Designing a minibinder for the PH domain of SH2B adapter protein 3

How does a small protein cover nonpolar side chains that lie among charged ones? This site on the PH domain of human SH2B adapter protein 3 mixes leucine, methionine, proline and tryptophan with acidic and basic residues, so a binder must bury greasy surface without leaving charges stranded. All structures and binding outcomes here come from computation, and none has been measured in a laboratory.

Target sequence: EALKEAVLRYSLADEASMDSGARWQRGRLALRRAPGPDGPDRVLELFDPPKSSRPKLQAACSSIQEVRWCTRLEMPDNLYTFVLKVKDRTDIIFEVGDEQQLNSWMAELSECTG

Starting binder sequence: MSEKAEEYLDRLREILKERGDPAEVKSREVRSIFKEVLGEQAAIYFFYRLAEEKRLMPLKFEGREYPEIGIEVLSDETVRLRLVEQ

Predicted starting complex, target first:
């Protein structure tokens, strides 16, 4: 069962997304426990559409390089956004509905990497 | 040259004409023009890259660079626009 999950909006921060005209998409982001090579680990999964049974992205906590708030330069009009940087993957920007959800995800993901 | 890219550059030229070259401008103002003219996804990508590079950058849109006007970051709230000699 998921330790934390929510339906939220996300955008891939890459040049291909810019050229495709892709917009904010809805997905379900879930943090769960899973068996790992050295015992239990935490895994972050993104599902799109939210009810999909297969994740679009699956990343062990150890592969998360950085989680941070977006700056006002990056997202002046979207108040509740954060960036996820995963090893060897395109960066992802997430937008949530309020400050509580934002702080909650930041706390969980920071603990995941730490 | 893309018609949208040209419109964006013209909007920035008007700012430079009004305020001088180079001009210090609120990042939100430039970001809003970018989003309005070139689209939200293009704005997300360009400003994400701009924030990480923090150096004078030309417009890049639809696989082309438009070097006539550069943007450099001064702070989260302020960018500097300048004409670039061709």
């Amino acid at each position: 069962e998921a330790l934390k999950e929510a339906v939220l909006r996300y955008s891939l921060a890459d040049e291909a997304s810019m050229d495709s005209g892709a917009r904010w998409q809805r997905g379900r982001l879930a943090l769960r426990r899973a068996p790992g090579p050295d015992g239990p680990d935490r895994v972050l999964e993104l599902f799109d559409p939210p009810k999909s049974s297969r994740p679009k992205l699956q990343a062990a906590c150890s592969s998360i390089q950085e989680v941070r708030w977006c700056t006002r330069l990056e997202m002046p009009d979207n108040l509740y956004t954060f960036v996820l940087k995963v090893k060897d993957r395109t960066d992802i920007i997430f937008e949530v509905g309020d400050e509580q959800q934002l702080n909650s995800w930041m706390a969980e993901l920071s603990e995941c990497t730490g | 040259m893309s018609e949208k890219a040209e419109e964006y550059l013209d909007r920035l030229r008007e700012i430079l004409k009004e305020r001088g070259d180079p001009a210090e401008v609120k990042s939100r103002e430039v970001r809003s023009i970018f989003k309005e003219v070139l689209g939200e996804q293009a704005a997300i990508y360009f400003f994400y890259r701009l924030a990480e590079e923090k150096r004078l950058m030309p417009l890049k849109f639809e696989g082309r660079e438009y070097p006539e006007i550069g943007i450099e970051v001064l702070s989260d709230e302020t960018v500097r626009l300048r004409l670039v000699e061709q």

The 86-residue binder meets the target mainly through its third helix, with further contacts from its second helix, fourth strand and a loop. Each variant is made from and compared with the baseline, the best design so far. Replacements are always in the binder.

Is the binder predicted to bind better with A51R+E52N+E77K? No, far worse. In the baseline, Ala51 rests against the target's Leu73 and Glu74, Glu52 forms salt bridges with target Arg68 and Lys85, and Glu77 pairs with target Arg72. The variant cannot be placed reliably. Removing acids and adding positive charge near these basic residues is a plausible cause, though no single replacement can be blamed.

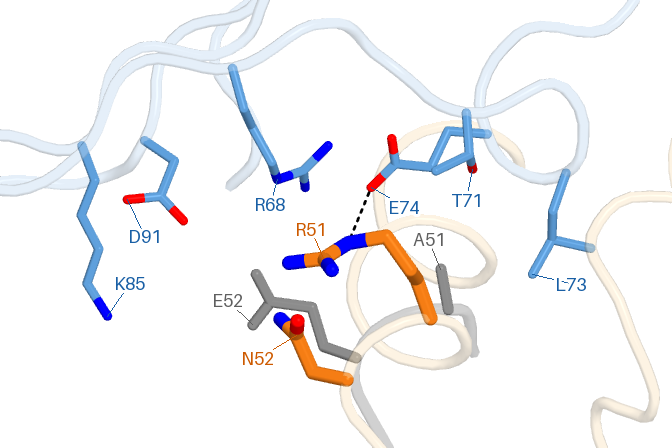
A51R and E52N near target Arg68, Leu73, Glu74 and Lys85, with old side chains gray, new ones orange and target residues blue. Throughout, dashed lines are the polar contacts of just the one model drawn; only those that persist from model to model count as bonds in the text.

What verdict describes the predicted binding consequence of E40W+Y48W+E62K? Decline, and a large one. Baseline Glu40 hydrogen-bonds to target Trp24, Tyr48 lies against target Ala13 and Val83 while hydrogen-bonding to Asp91, and Glu62 grazes target Asp19. The variant has no dependable binding geometry, so its contacts cannot show which change matters.

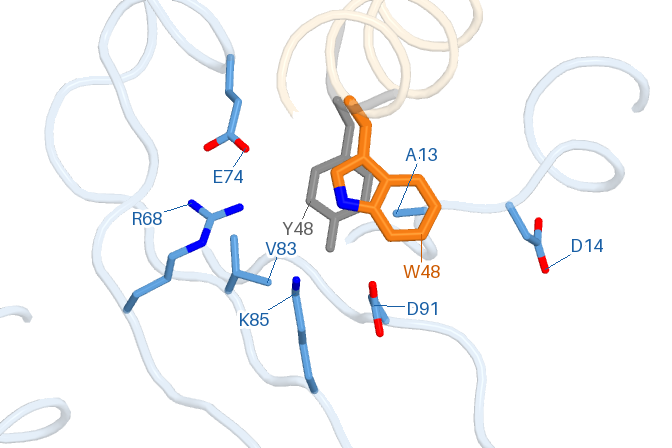
Y48W, with the variant laid onto the earlier design's pose, near target Ala13, Val83 and Asp91.

True or false: Y48W alone would boost predicted affinity? False; it drops sharply, and no convincing complex emerges. Tryptophan is bulkier than Tyr48 and lacks the hydroxyl suited to target Asp91, so it probably fits poorly beside target Ala13 and Val83. This replacement could by itself account for the previous decline.

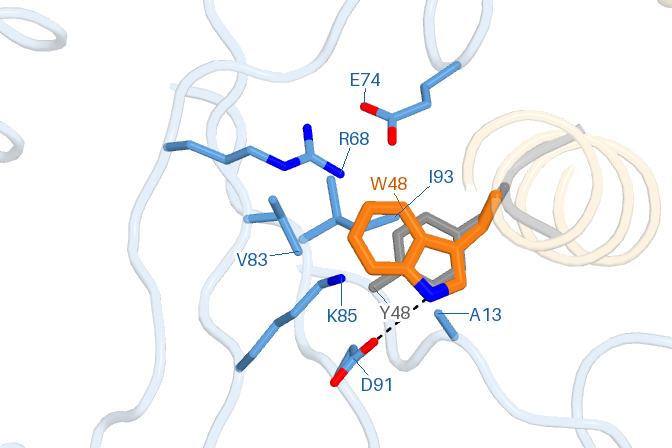
Y48W among target Ala13, Val83, Asp91 and Ile93.

Is the R28Q+R31M variant expected to bind more tightly than the baseline? No, less tightly. Both binder arginines lean on target Pro76. Arg28 also hydrogen-bonds to that proline's backbone and pairs with target Asp77, while Arg31 hydrogen-bonds to the backbone of target Glu74. Removing both charges may loosen the hold on this acidic loop, but the new contacts are uncertain.

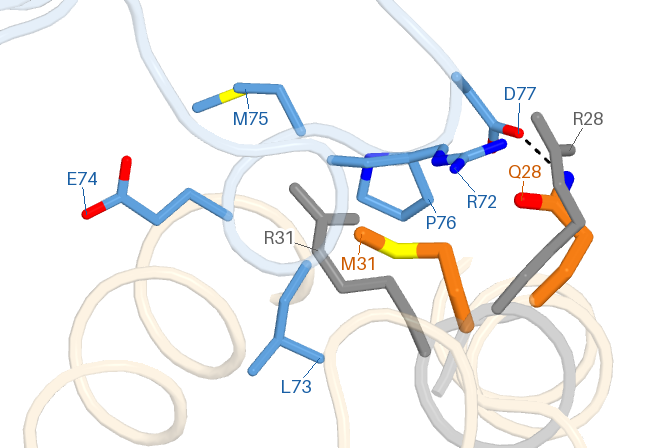
R28Q and R31M beside target Glu74, Pro76 and Asp77.

Does modelled binding survive R28M intact? Yes, it stays about level. Met28 gives up the backbone hydrogen bond and the salt bridge to target Asp77, but lies against target Leu73 and Pro76. Binder Arg31 gains a hydrogen bond to the Leu73 backbone, while Glu40 and Ile44 lose contact with target Trp24. Gains and losses seem to cancel, and the starting design remains the baseline.

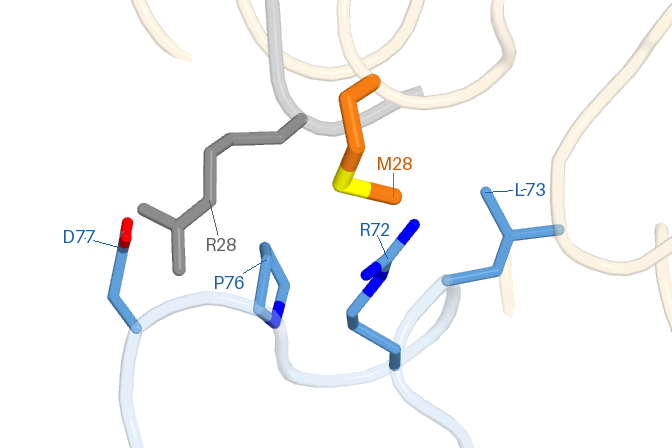
R28M near target Leu73, Pro76 and Asp77.

What is the predicted verdict on R28N+E40I+F61L? Strongly detrimental. Asparagine is shorter than Arg28 and uncharged, isoleucine cannot reproduce Glu40's hydrogen bond to target Trp24, and leucine replaces a ring that only brushes target Met18. With no trustworthy placement for the variant, these effects cannot be separated.

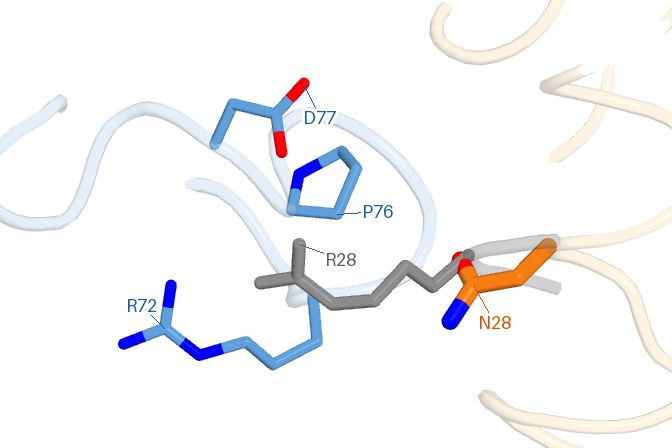
R28N near target Arg72, Pro76 and Asp77.

Is binding predicted to be better with F47L? No, worse. Binder Phe47 sits against target Leu73, whereas the leucine variant finds no reliable docking position. Both side chains are nonpolar, which suggests that the size or flat face of the phenyl ring matters too.

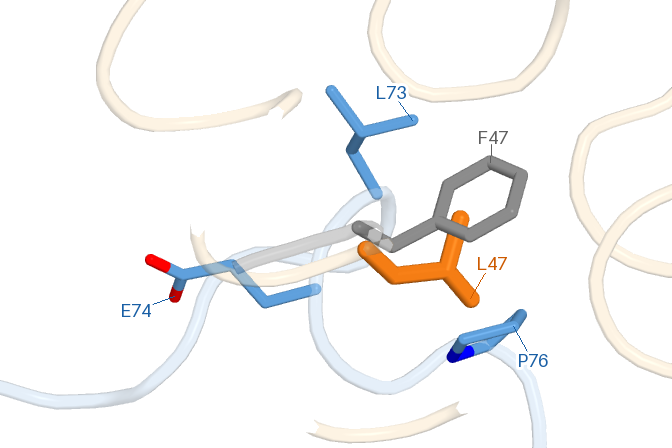
F47L beside target Leu73, Glu74 and Pro76.

What does R31H do to computed binding? Improvement, by a wide margin. His31 keeps the contact with target Pro76 but loses arginine's hydrogen bond to the Glu74 backbone. Elsewhere, binder Lys35 gains a salt bridge to target Asp77 and Tyr48 reaches target Glu74, while Glu52 loses its pairing with target Arg68. The compact ring may let the helix settle better against the loop. This variant becomes the baseline.

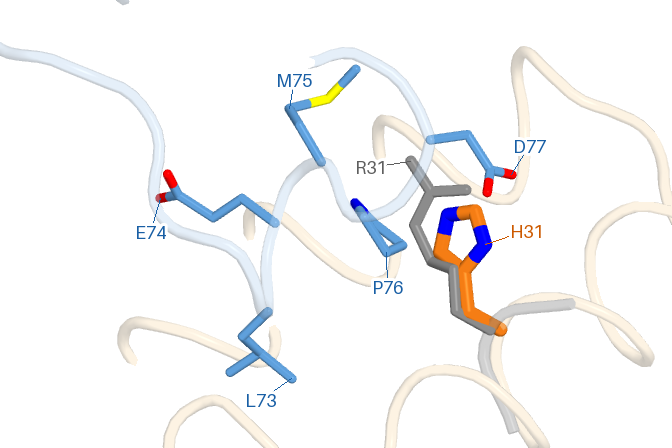
R31H beside target Glu74, Pro76 and Asp77.

True or false: A51S+E62Q would raise expected affinity? True, it goes up. Ser51 gives up alanine's contact with target Leu73 but adds a hydrogen bond to Glu74. Gln62, like the glutamate before it, only skims target Met18 and Asp19. Binder Phe61 now settles on Met18, and Tyr48 leaves target Glu74. The new hydroxyl may help, as may removing an acid near Asp19, and both replacements are carried forward.

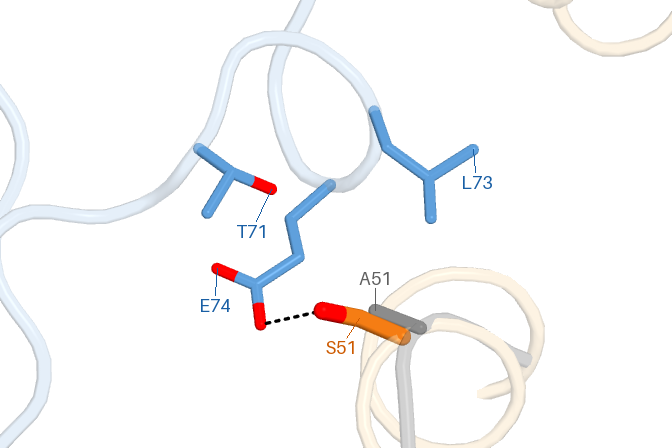
A51S near target Thr71, Leu73 and Glu74.

Is R28S+Q41E+D76E predicted to bind more tightly than the baseline? No, less tightly. Ser28 hardly reaches target Pro76 and loses arginine's polar links to that loop. Glu41 lacks glutamine's hydrogen bond to target Ser11, and binder Phe61 comes off target Met18. These losses apparently outweigh the gains, which include a backbone hydrogen bond between binder Glu76 and target Leu73.

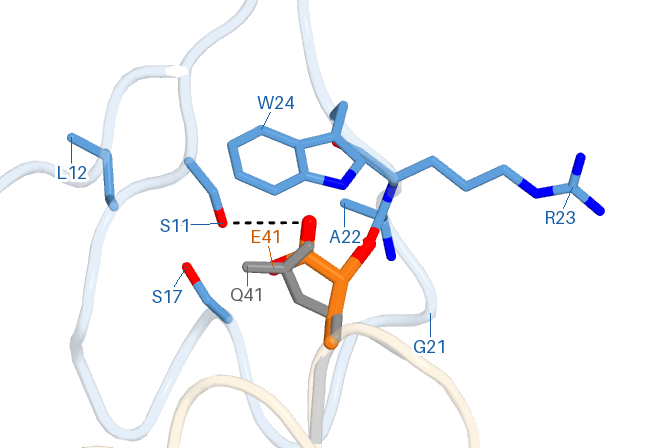
Q41E near target Ser11, Ser17, Ala22 and Arg23.

Does computed binding survive L16Q+H31W intact? No, it weakens greatly. Trp31 keeps histidine's contact with target Pro76 and adds a hydrogen bond to Asp77, and binder Gln62 and Asp76 also gain contacts, so the interface does not explain the result. Position 16 has no lasting target contact in either form, but a polar glutamine there might unsettle the binder's first helix.

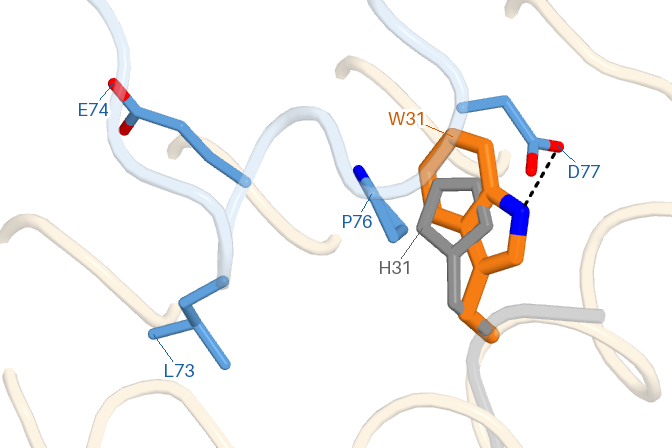
H31W beside target Pro76 and Asp77.

What verdict do the predictions give on F47H? Highly detrimental. Where Phe47 presses against target Leu73, His47 only grazes Leu73 and Glu74. Binder Glu52 also ends up near the like charge of Glu74, and new contacts from Ser51 and Gln62 do not compensate. Together with the leucine result, this suggests a need for a large nonpolar ring.

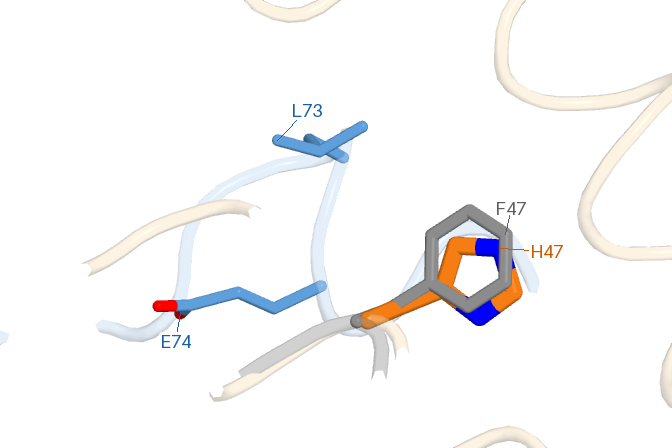
F47H beside target Leu73 and Glu74.

Is the binder expected to bind better with P58T+I71V+V73A? Yes, better. Binder positions 58 and 71 make no persistent target contact before or after, and Ala73 touches target Leu73 less than valine does. However, binder Ser51 and Asp76 now close on that leucine, although Glu52 approaches the negative charge of target Glu74. A small repacking within the binder may be responsible. All three replacements join the baseline.

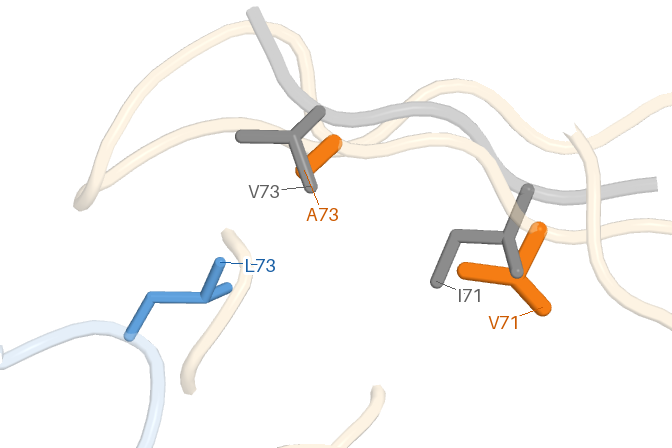
V73A and I71V near target Leu73.

Which word sums up the modelled effect of H31Y+E40Y on binding? Decline, and a steep one. Tyr31 rests on target Pro76 as histidine does. Tyr40 exchanges glutamate's hydrogen bond to target Trp24 for packing against it and a hydrogen bond to target Asn78. These contacts offer no clear reason for so large a fall.

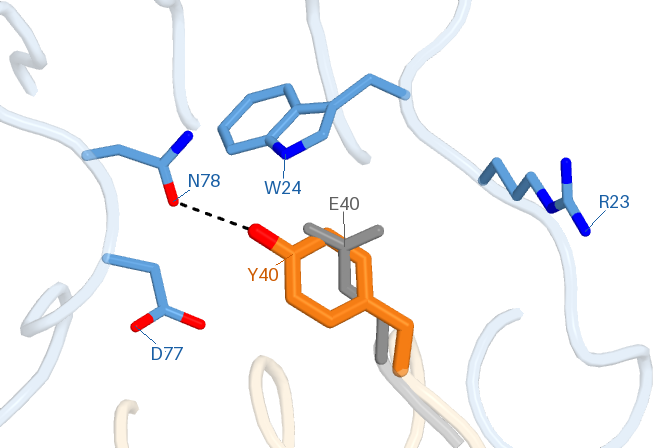
E40Y near target Trp24 and Asn78.

True or false: S51Y would boost computed affinity? False; it stays about level. Tyr51 loses serine's hydrogen bond to target Glu74 but extends its packing from Leu73 and Glu74 to the target's Arg68 and Thr71. Binder Glu52 is also no longer close to Glu74. The position appears to have room for a ring without profiting from it, and the baseline keeps serine.

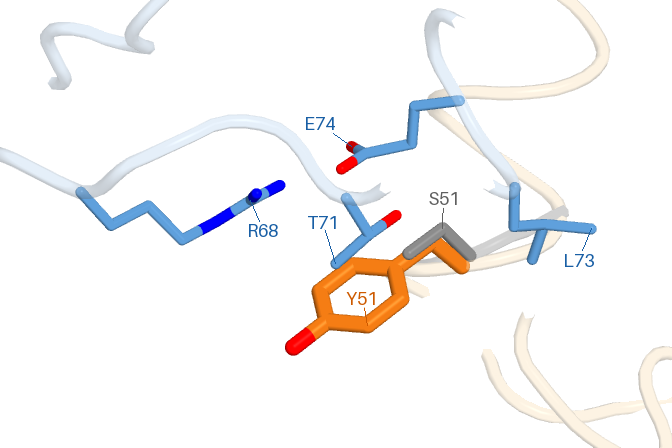
S51Y among target Arg68, Thr71, Leu73 and Glu74.

Does the E52Y+F61G+E77T variant bind more tightly than the baseline in the predictions? No, far less tightly. Tyr52 offers hydrogen bonds to target Arg68 and Lys85, where Glu52 in this baseline forms salt bridges. Gly61 loses the contact with target Met18, binder Lys60 parts from target Glu15, and Ser51 leaves target Leu73, although Thr77 gains packing on target Arg72. Lost charge pairing and a flexible glycine in a strand are both plausible causes.

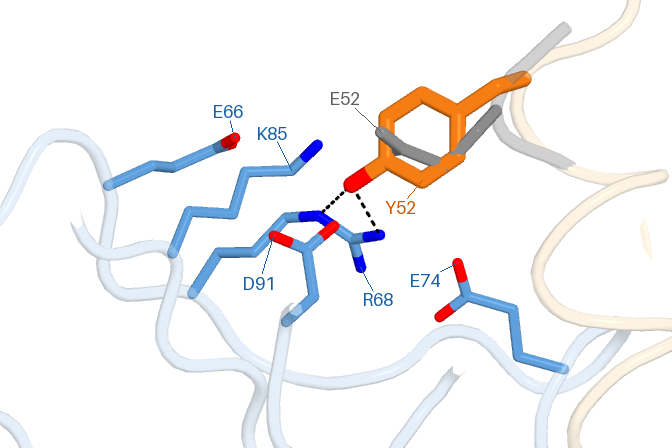
E52Y near target Arg68, Lys85 and Asp91.

Does predicted binding come through K17R intact? Yes, essentially unchanged. Neither lysine nor arginine at this position in the binder's first helix keeps contact with the target, and the charge is conserved, which probably explains the indifference. The baseline retains Lys17.

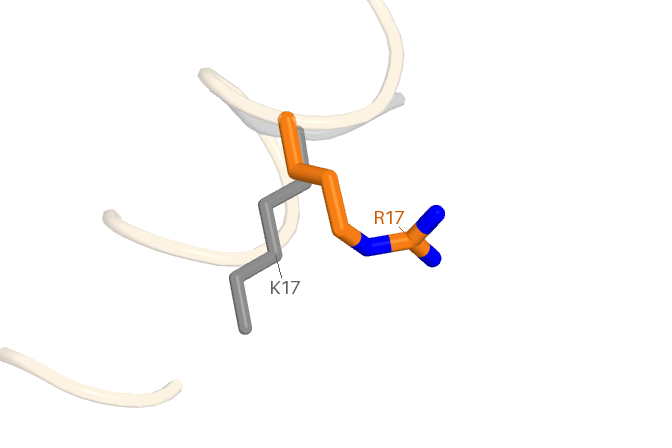
K17R, with no target residue close enough to be drawn.

What is the computed verdict on E40Y+Y48L+E77Q? Detrimental. Leu48 still touches target Glu74 and Val83 but loses tyrosine's contacts with Ala13, Asp91 and Ile93, including the hydrogen bond. Tyr40 hydrogen-bonds to target Trp24 and Asn78, yet binder Ile44 comes away from target Trp24 and Met75. Gln77 gives up only a glancing contact with target Arg72. Poorer packing along the third helix is a likely cause, though it cannot be assigned to one replacement.

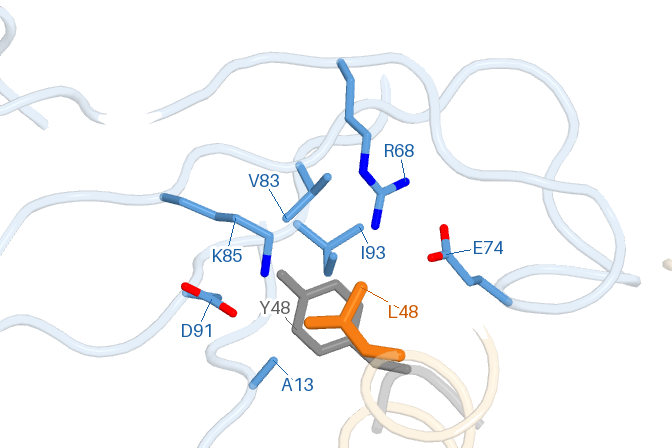
Y48L among target Ala13, Val83, Asp91 and Ile93.

The best design overall carries R31H+A51S+P58T+E62Q+I71V+V73A. It is predicted to bind far better than the starting design, and its interface is modelled with confidence.

Final binder sequence: MSEKAEEYLDRLREILKERGDPAEVKSREVHSIFKEVLGEQAAIYFFYRLSEEKRLMTLKFQGREYPEIGVEALSDETVRLRLVEQ

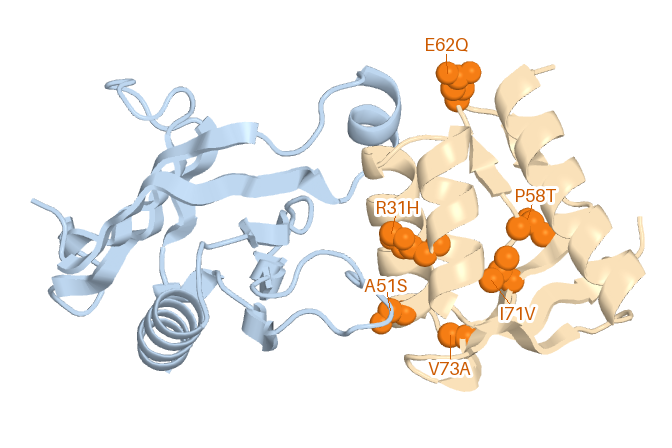
The whole final complex, with the target pale blue, the binder pale orange and side chains that differ from the start as orange spheres.

The predictions favor a binder whose third helix covers the target's nonpolar patches, with Ile44 on target Trp24 and Met75, Tyr45 on target Ala13 and Met18, and Phe47 on target Leu73. Binder Tyr48 combines ring packing with a hydrogen bond to target Asp91. The clearest things to avoid are leucine or histidine at position 47 and tryptophan at 48, each unfavorable on its own.

Along the target's loop, the predictions favor compact histidine over arginine at binder position 31, facing target Pro76, with Arg28 and Lys35 paired to target Asp77. Position 28 also accepts methionine, and position 51 accepts either a hydrogen-bonding serine or a tyrosine.

Around this core, the favored design keeps Glu40 for target Trp24, Gln41 for target Ser11, Glu52 for target Arg68 and Lys85, and Phe61 for target Met18. Variants replacing these fare worse, though always alongside other changes, so the case for each is tentative. Extra bulk and extra contacts do not guarantee better predicted binding; the predictions favor side chains whose shape and charge match the patch they face.